A phenylalanine on a helix of the carrier domain of malformin synthetase mlfA, from Aspergillus vadensis, marks the site addressed by this antibody Fv. The site also takes in a second phenylalanine, several acidic residues and a glycine-containing loop. All structures and binding effects described here are inferred by computation, not observed in experiments.

Target sequence: TPASELERTLLELWAATLALDAETIHGDDSFFELGGDSVSAMKLVATARDKFKLSLSVPQMFRYPTIRQLAAEFGGPA

Starting Fv: VH: EVQLVQSGAEVKKPGSSVKVSCKASGGTSSNPASSWVRQAPGQGLEWMGGIMPIIGFTNYAQKFQGRVTITADESTSTAYMELSSLRSEDTAVYYCARGFDRILAGIASWGQGTLVTVSS VL: NFMLTQPHSVSESPGKTVTISCTRSSGRISRFQLYWYQQRPGSAPTTVIYRGNNRPSGVPDRFSGSIDSSSNSASLTISGLKTEDEADYYCQSYDSLAFIIVFGGGTKLTVL

This is the structural model for those sequences.
Amino acid sequence: TPASELERTLLELWAATLALDAETIHGDDSFFELGGDSVSAMKLVATARDKFKLSLSVPQMFRYPTIRQLAAEFGGPA
Amino acid sequence: EVQLVQSGAEVKKPGSSVKVSCKASGGTSSNPASSWVRQAPGQGLEWMGGIMPIIGFTNYAQKFQGRVTITADESTSTAYMELSSLRSEDTAVYYCARGFDRILAGIASWGQGTLVTVSS
Amino acid sequence: NFMLTQPHSVSESPGKTVTISCTRSSGRISRFQLYWYQQRPGSAPTTVIYRGNNRPSGVPDRFSGSIDSSSNSASLTISGLKTEDEADYYCQSYDSLAFIIVFGGGTKLTVL
Repeated sequence: TPASELERTLLELWAATLALDAETIHGDDSFFELGGDSVSAMKLVATARDKFKLSLSVPQMFRYPTIRQLAAEFGGPA
Repeated sequence: EVQLVQSGAEVKKPGSSVKVSCKASGGTSSNPASSWVRQAPGQGLEWMGGIMPIIGFTNYAQKFQGRVTITADESTSTAYMELSSLRSEDTAVYYCARGFDRILAGIASWGQGTLVTVSS
Repeated sequence: NFMLTQPHSVSESPGKTVTISCTRSSGRISRFQLYWYQQRPGSAPTTVIYRGNNRPSGVPDRFSGSIDSSSNSASLTISGLKTEDEADYYCQSYDSLAFIIVFGGGTKLTVL
């Protein structure tokens, strides 16, 4: 589904940004509980735009800190 | 290393308000998150609320919602906490707390504390 | 939302090692959102461990932090205990889903 694909993309972004194995990341894990901070969030947003043409913002990541939350909010009715 | 200096002790009457300041000097972080934590006599640490200035976000513990206002003035490196409708149980030492990062998380530096005594 | 539970008090002799536990009630504990503070009588707290196992400048290496995922708990370990280590110790985490800071209830360490 579109939400599942967005979650997979976010998982890839999180794994790359946090230098973690993707299989250690669960959809309900907070970016910040996995070691993220404001700097890594900004890097993730830039990579999302540049590599995946995905228009995320840092405020969204602060407000929706898990993959599942962010995917649901960003994906909308897809 | 960041130094946090708070305003002096205050004695207040019930029903009044208090505003405590916290000036930061030193350090290199811009727009760090900050918190206010109080400690009633003989009690543990109690988080009151915090602010993430970089995104304009403020949140308060439910217990204090409606009575506390936390603000930050980046130009003077000063944070403020105002607590209104004071009661005797608000007698406590109030600490400002500066985070490691722009998000709320842990506390890197603590102010010296400000004793606020509420008595009739 | 979750709570952090600490023992009310612990005691140990000078030169020995003590461990203070901090158990998270729900959700998985994360070392990256786990902090420890020391508060000596009459003083402001000071940060002794950040992000689970890191020490700020000036904190001796006999202070260390660890996580036990199986018990969903964190530990502060103080080796080579000194009388000056007698203090209250608080663990703390950030609940990024509720946007609140959560403190443990505190542990009084007596060195005797």

Binder residues carry the prefix H: (heavy chain) or L: (light chain), target residues have none, and numbering is sequential along each chain. Each candidate is compared with the parent sequence, the best design up to that point. Initially, CDR-H2 and CDR-H3 meet around F62, CDR-H3 also engages S38, and CDR-L1 runs along the stretch from D29 to G35.

L:R28→Q/L:F32→I gives a large predicted loss of binding. In the parent sequence, these CDR-L1 residues supply a salt bridge to D29 and a ring lying against E33, L34 and G35. The candidate has neither the charge nor the ring and cannot be placed reliably on the target. Either mutation could be responsible.

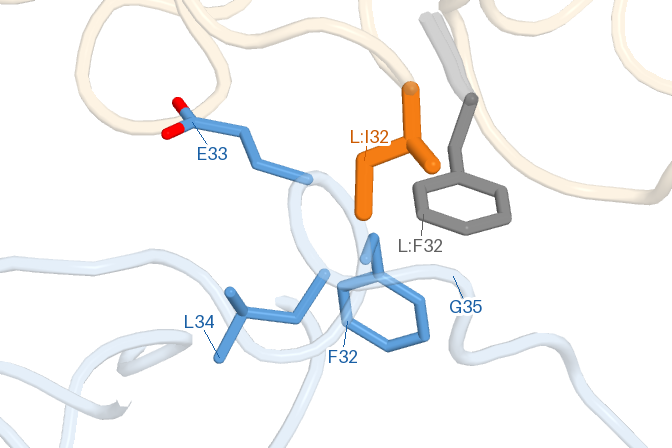
L:F32→I, with the old side chain in gray, the new one in orange and target residues F32, E33, L34 and G35 in blue. Here and below, any dashes link polar atoms that lie close in one sampled model; the text goes by what most predictions agree on, which may be fewer bonds.

L:Y94→R is computed to be strongly unfavorable. This CDR-L3 tyrosine only grazes E33, so its target contacts do not explain why the binding mode becomes uncertain. The ring may instead support the neighboring binder loops.

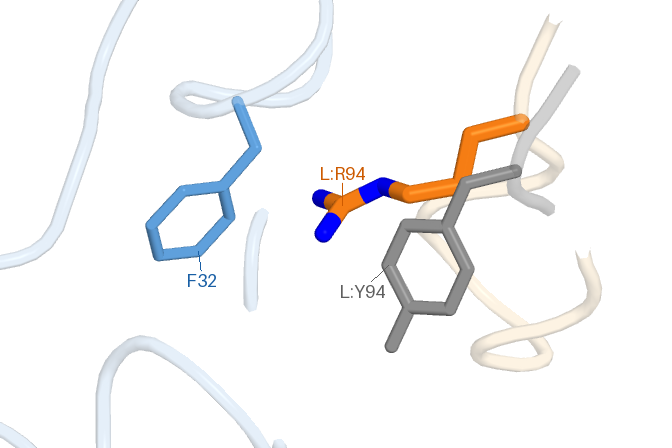
L:Y94→R beside target residue F32.

H:R102→D is predicted to weaken binding greatly. The CDR-H3 arginine rests against S38, whereas the aspartate candidate has no well-defined placement. A short, negative side chain probably gives up that packing and may be repelled by nearby D37.

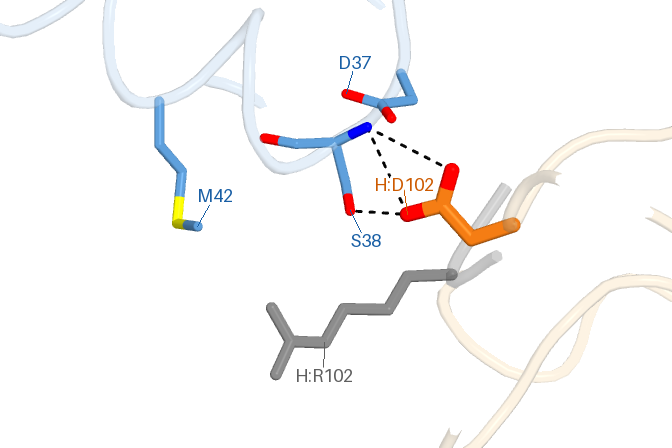
H:R102→D with target residues D37, S38 and M42.

H:M52→F brings a predicted loss. The CDR-H2 methionine has no persistent target contact at this stage, and the candidate's orientation is uncertain, so contacts offer no explanation. A rigid ring may fit poorly where a flexible chain is accommodated.

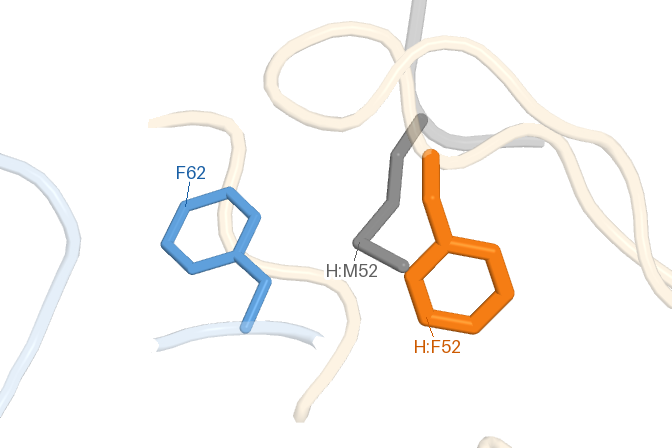
H:M52→F, overlaid on the parent's pose, near target residue F62.

For L:R28→L/L:F32→M, the predicted loss is large. The D29 salt bridge and the aromatic contact with E33 to G35 are again removed, and no dependable complex emerges. Hydrophobic replacements appear insufficient, though the two effects cannot be separated.

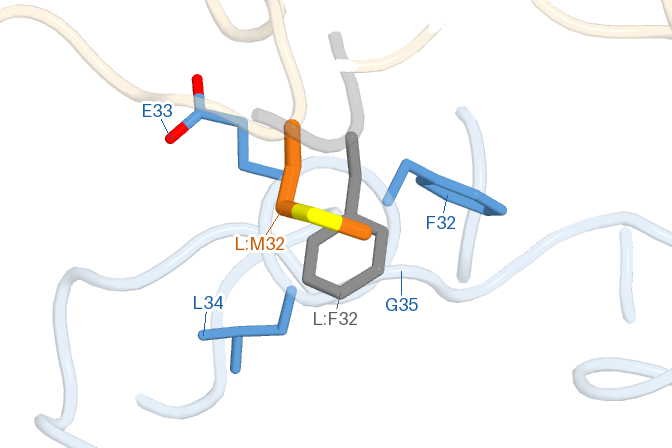
L:F32→M with target residues F32, E33, L34 and G35.

L:F32→L alone is computed to be highly unfavorable. Even with L:R28 retained, the Fv no longer settles into a clear position. Because G35 has no side chain, the backbone there is accessible, and a flat ring plausibly covers it better than a branched leucine does.

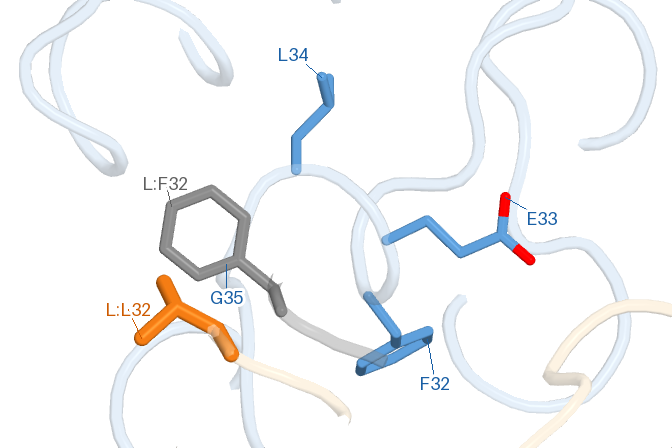
L:F32→L with target residues F32, E33, L34 and G35.

L:F32→K is predicted to weaken binding sharply. Lysine could in principle pair with E33, but no credible arrangement replaces the ring's contacts with E33, L34 and G35. Together with the leucine result, this suggests that aromatic shape matters more here than charge or hydrophobicity alone.

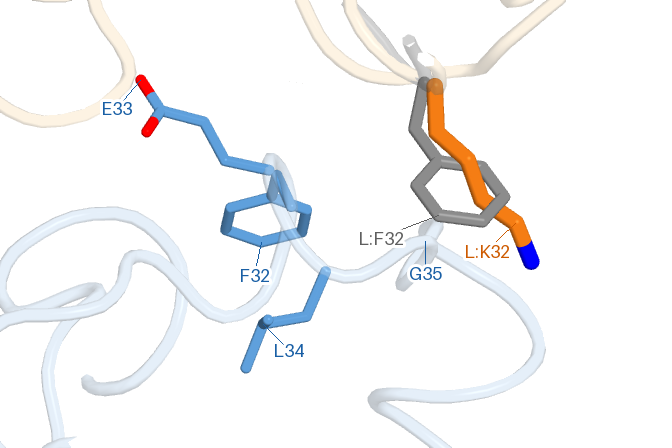
L:F32→K, overlaid on the parent's pose, with target residues F32, E33, L34 and G35.

L:R51→Q is computed to be unfavorable. The CDR-L2 arginine hydrogen-bonds to the G35 backbone, and the candidate's contacts cannot be assigned with confidence. Glutamine can also donate a hydrogen bond, but may lack the reach or the charge suited to this acidic surface. The starting Fv remains the parent sequence.

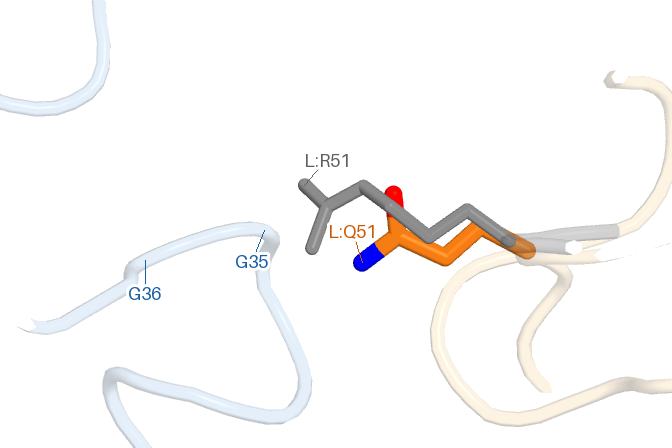
L:R51→Q near target residues G35 and G36.

L:Q33→L/L:F99→L yields a predicted gain, and both mutations are carried forward. In CDR-L1, L:L33 gives up the glutamine's hydrogen bond to the backbone of target F32 but still lies against F32 and E33. In CDR-L3, L:L99 loses the packing against R63 and only brushes F62. L:F32 also loses its contact with E33. These changes do not readily explain the gain. Leucine may be a better nonpolar partner for target F32, but neither mutation is tested alone.

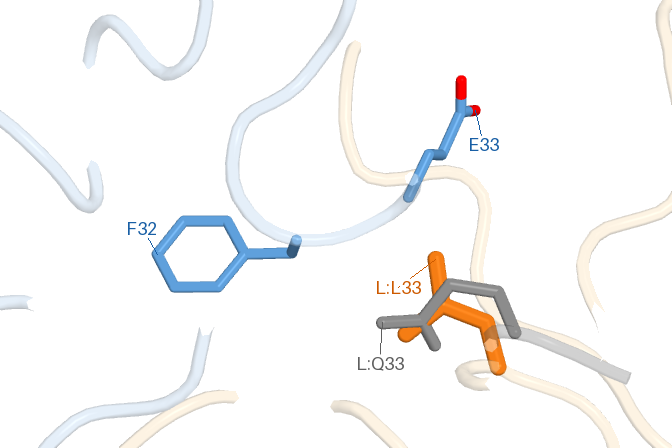
L:Q33→L with target residues F32 and E33.

H:D101→S produces a large predicted loss. The CDR-H3 aspartate sits against S38 and hydrogen-bonds to both its backbone and its side chain, while the serine candidate has no reliable bound geometry. A carboxylate can accept both bonds at once, which a shorter, neutral hydroxyl probably cannot manage here. That role seems to outweigh any repulsion from D37.

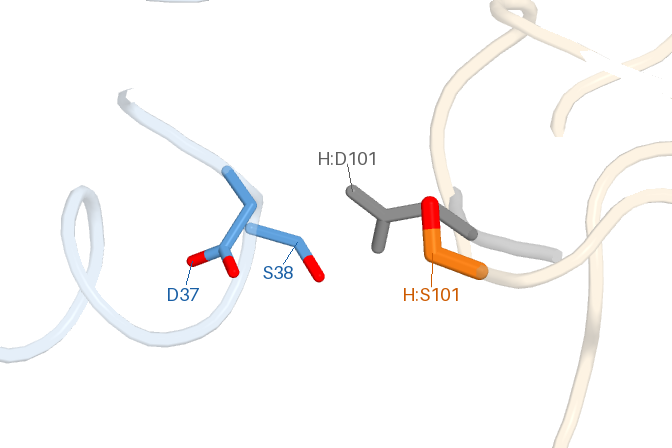
H:D101→S with target residues D37 and S38.

L:L33→T is predicted to weaken binding. Threonine keeps the contact with E33 but loses the one with target F32. This supports the inference that the position benefits from a side chain long enough to reach that phenylalanine, and leucine stays.

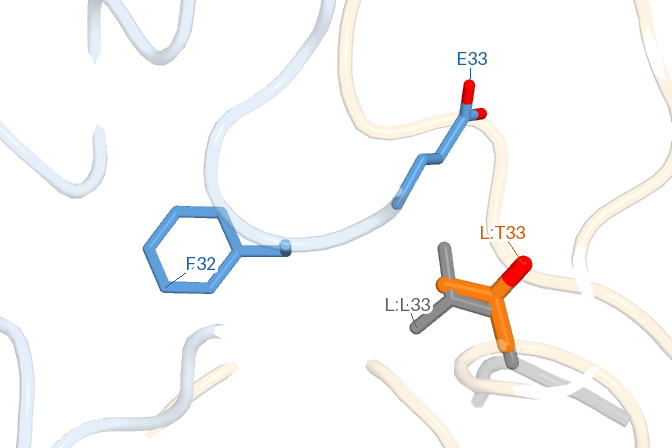
L:L33→T with target residues F32 and E33.

H:G56→D is computed to be favorable and joins the parent sequence. Neither glycine nor aspartate makes a lasting target contact from this CDR-H2 position, but neighboring H:F57 now packs against R63. The benefit may therefore be indirect, through a shift in loop conformation or a longer-range attraction to the arginine.

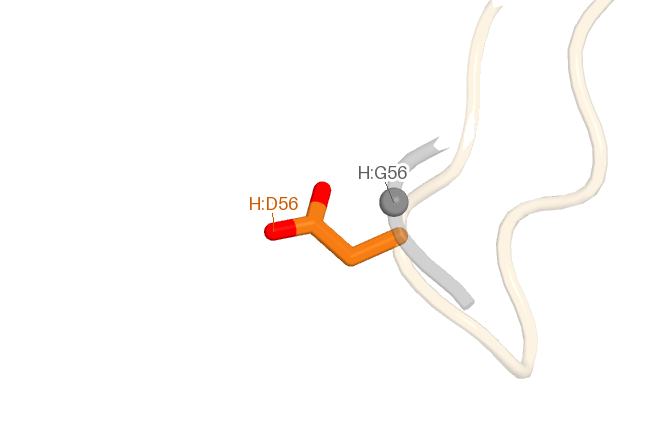
H:G56→D, with no target residue close enough to be drawn.

H:I54→F/L:F32→K results in a large predicted loss. In CDR-H2, the new phenylalanine touches V58, whereas isoleucine touches F62. In CDR-L1, lysine keeps the G35 contact but loses L34. The earlier result for L:F32→K alone makes lysine the likelier cause, although this pair does not isolate it.

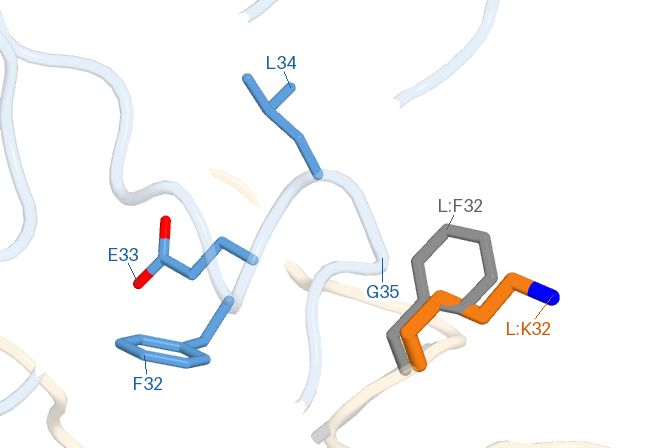
L:F32→K, from the candidate with H:I54→F, beside target residues F32, E33, L34 and G35.

H:R102→N/L:F32→K is computed to be strongly unfavorable. In the current parent sequence, H:R102 lies against S38, M42 and F62, and L:F32 covers L34 and G35. With both replaced, the complex is poorly defined. Asparagine is probably too short to span the arginine's contacts, but the lysine alone could account for the result.

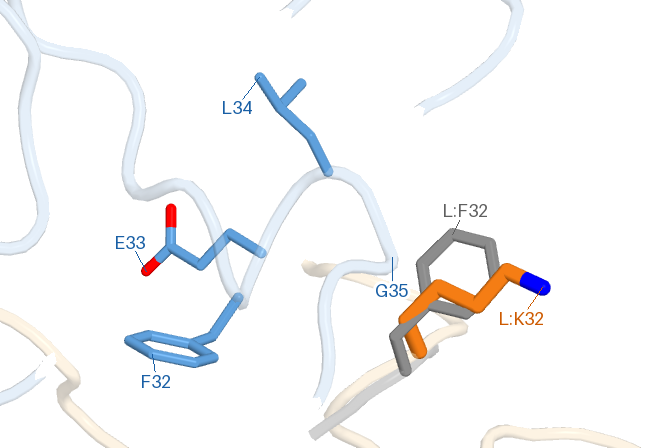
L:F32→K, from the candidate with H:R102→N, beside target residues F32, E33, L34 and G35.

H:I54→F on its own is predicted to strengthen binding and is retained. Where isoleucine reaches only F62, phenylalanine contacts M42, V58 and F62, apparently covering this hydrophobic patch more fully. The loss predicted for H:I54→F/L:F32→K thus most likely comes from the lysine, which shows how one mutation can mask the benefit of another.

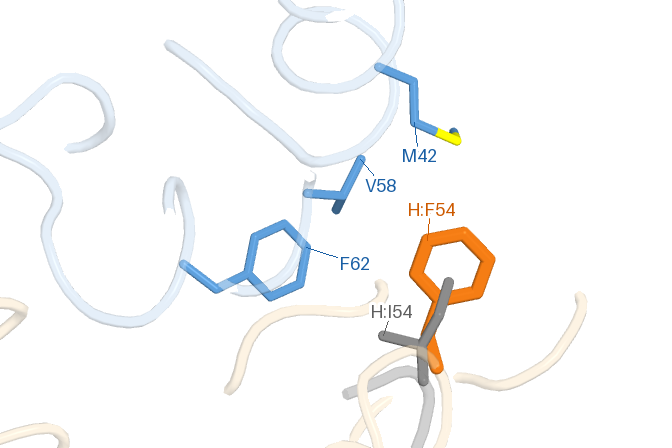
H:I54→F with target residues M42, V58 and F62.

With L:S30→H/L:L97→G, there is a large predicted loss. Histidine still rests against E33, but its hydrogen bond goes to the side chain, whereas serine's goes to the backbone. In CDR-L3, glycine reduces leucine's light contacts with P65, T66 and Q69 to a marginal one with P65. The lost backbone bond, a more flexible loop or both may be responsible.

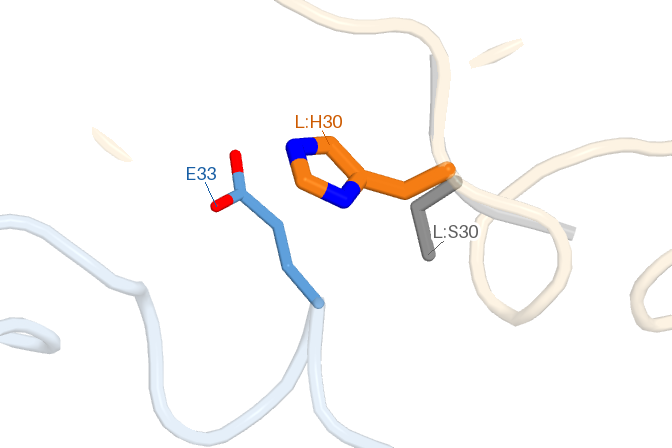
L:S30→H beside target residue E33.

The best design overall carries H:I54→F/H:G56→D/L:Q33→L/L:F99→L. It shows a large predicted gain over the starting Fv, and its interface is modelled with moderate confidence.

Final Fv: VH: EVQLVQSGAEVKKPGSSVKVSCKASGGTSSNPASSWVRQAPGQGLEWMGGIMPFIDFTNYAQKFQGRVTITADESTSTAYMELSSLRSEDTAVYYCARGFDRILAGIASWGQGTLVTVSS VL: NFMLTQPHSVSESPGKTVTISCTRSSGRISRFLLYWYQQRPGSAPTTVIYRGNNRPSGVPDRFSGSIDSSSNSASLTISGLKTEDEADYYCQSYDSLALIIVFGGGTKLTVL

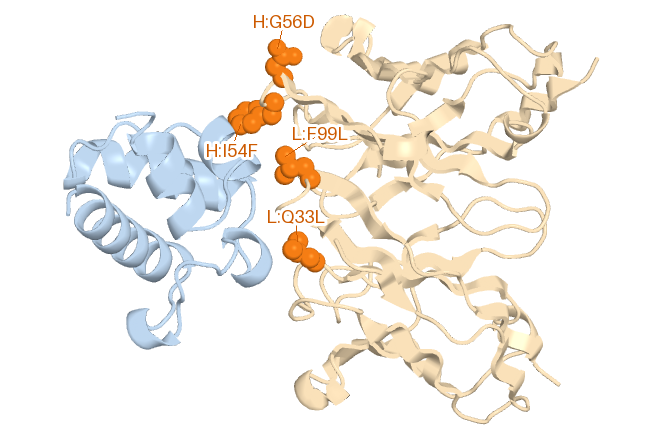
The whole final complex, with the target in pale blue, the binder in pale orange and the side chains that differ from the start as orange spheres.

For this target, the predictions favor nonpolar cover for its two phenylalanines, flanked by hydrogen bonds to its backbone. Around F62, they prefer an aromatic H:F54 that also reaches M42 and V58, accompanied by H:M52, H:I55 and H:I103. Target F32 is met by H:I103 and L:L33, where leucine fares better than threonine. A flat ring at L:F32 suits L34 and G35, and H:D56 may help indirectly by bringing H:F57 against R63. The favored polar anchors are the H:D101 carboxylate and the long, cationic H:R102 at S38, along with L:R51 at the G35 backbone. The L:R28 salt bridge to D29 and the L:S30 bond to the E33 backbone also seem worth keeping, though they are tested only in pairs of mutations. The predictions argue against aliphatic or charged replacements for L:F32, an acidic residue at H:R102, and shorter side chains at H:D101 or L:R51. They also disfavor H:M52→F and L:Y94→R, so a position with little target contact should not be assumed free to change.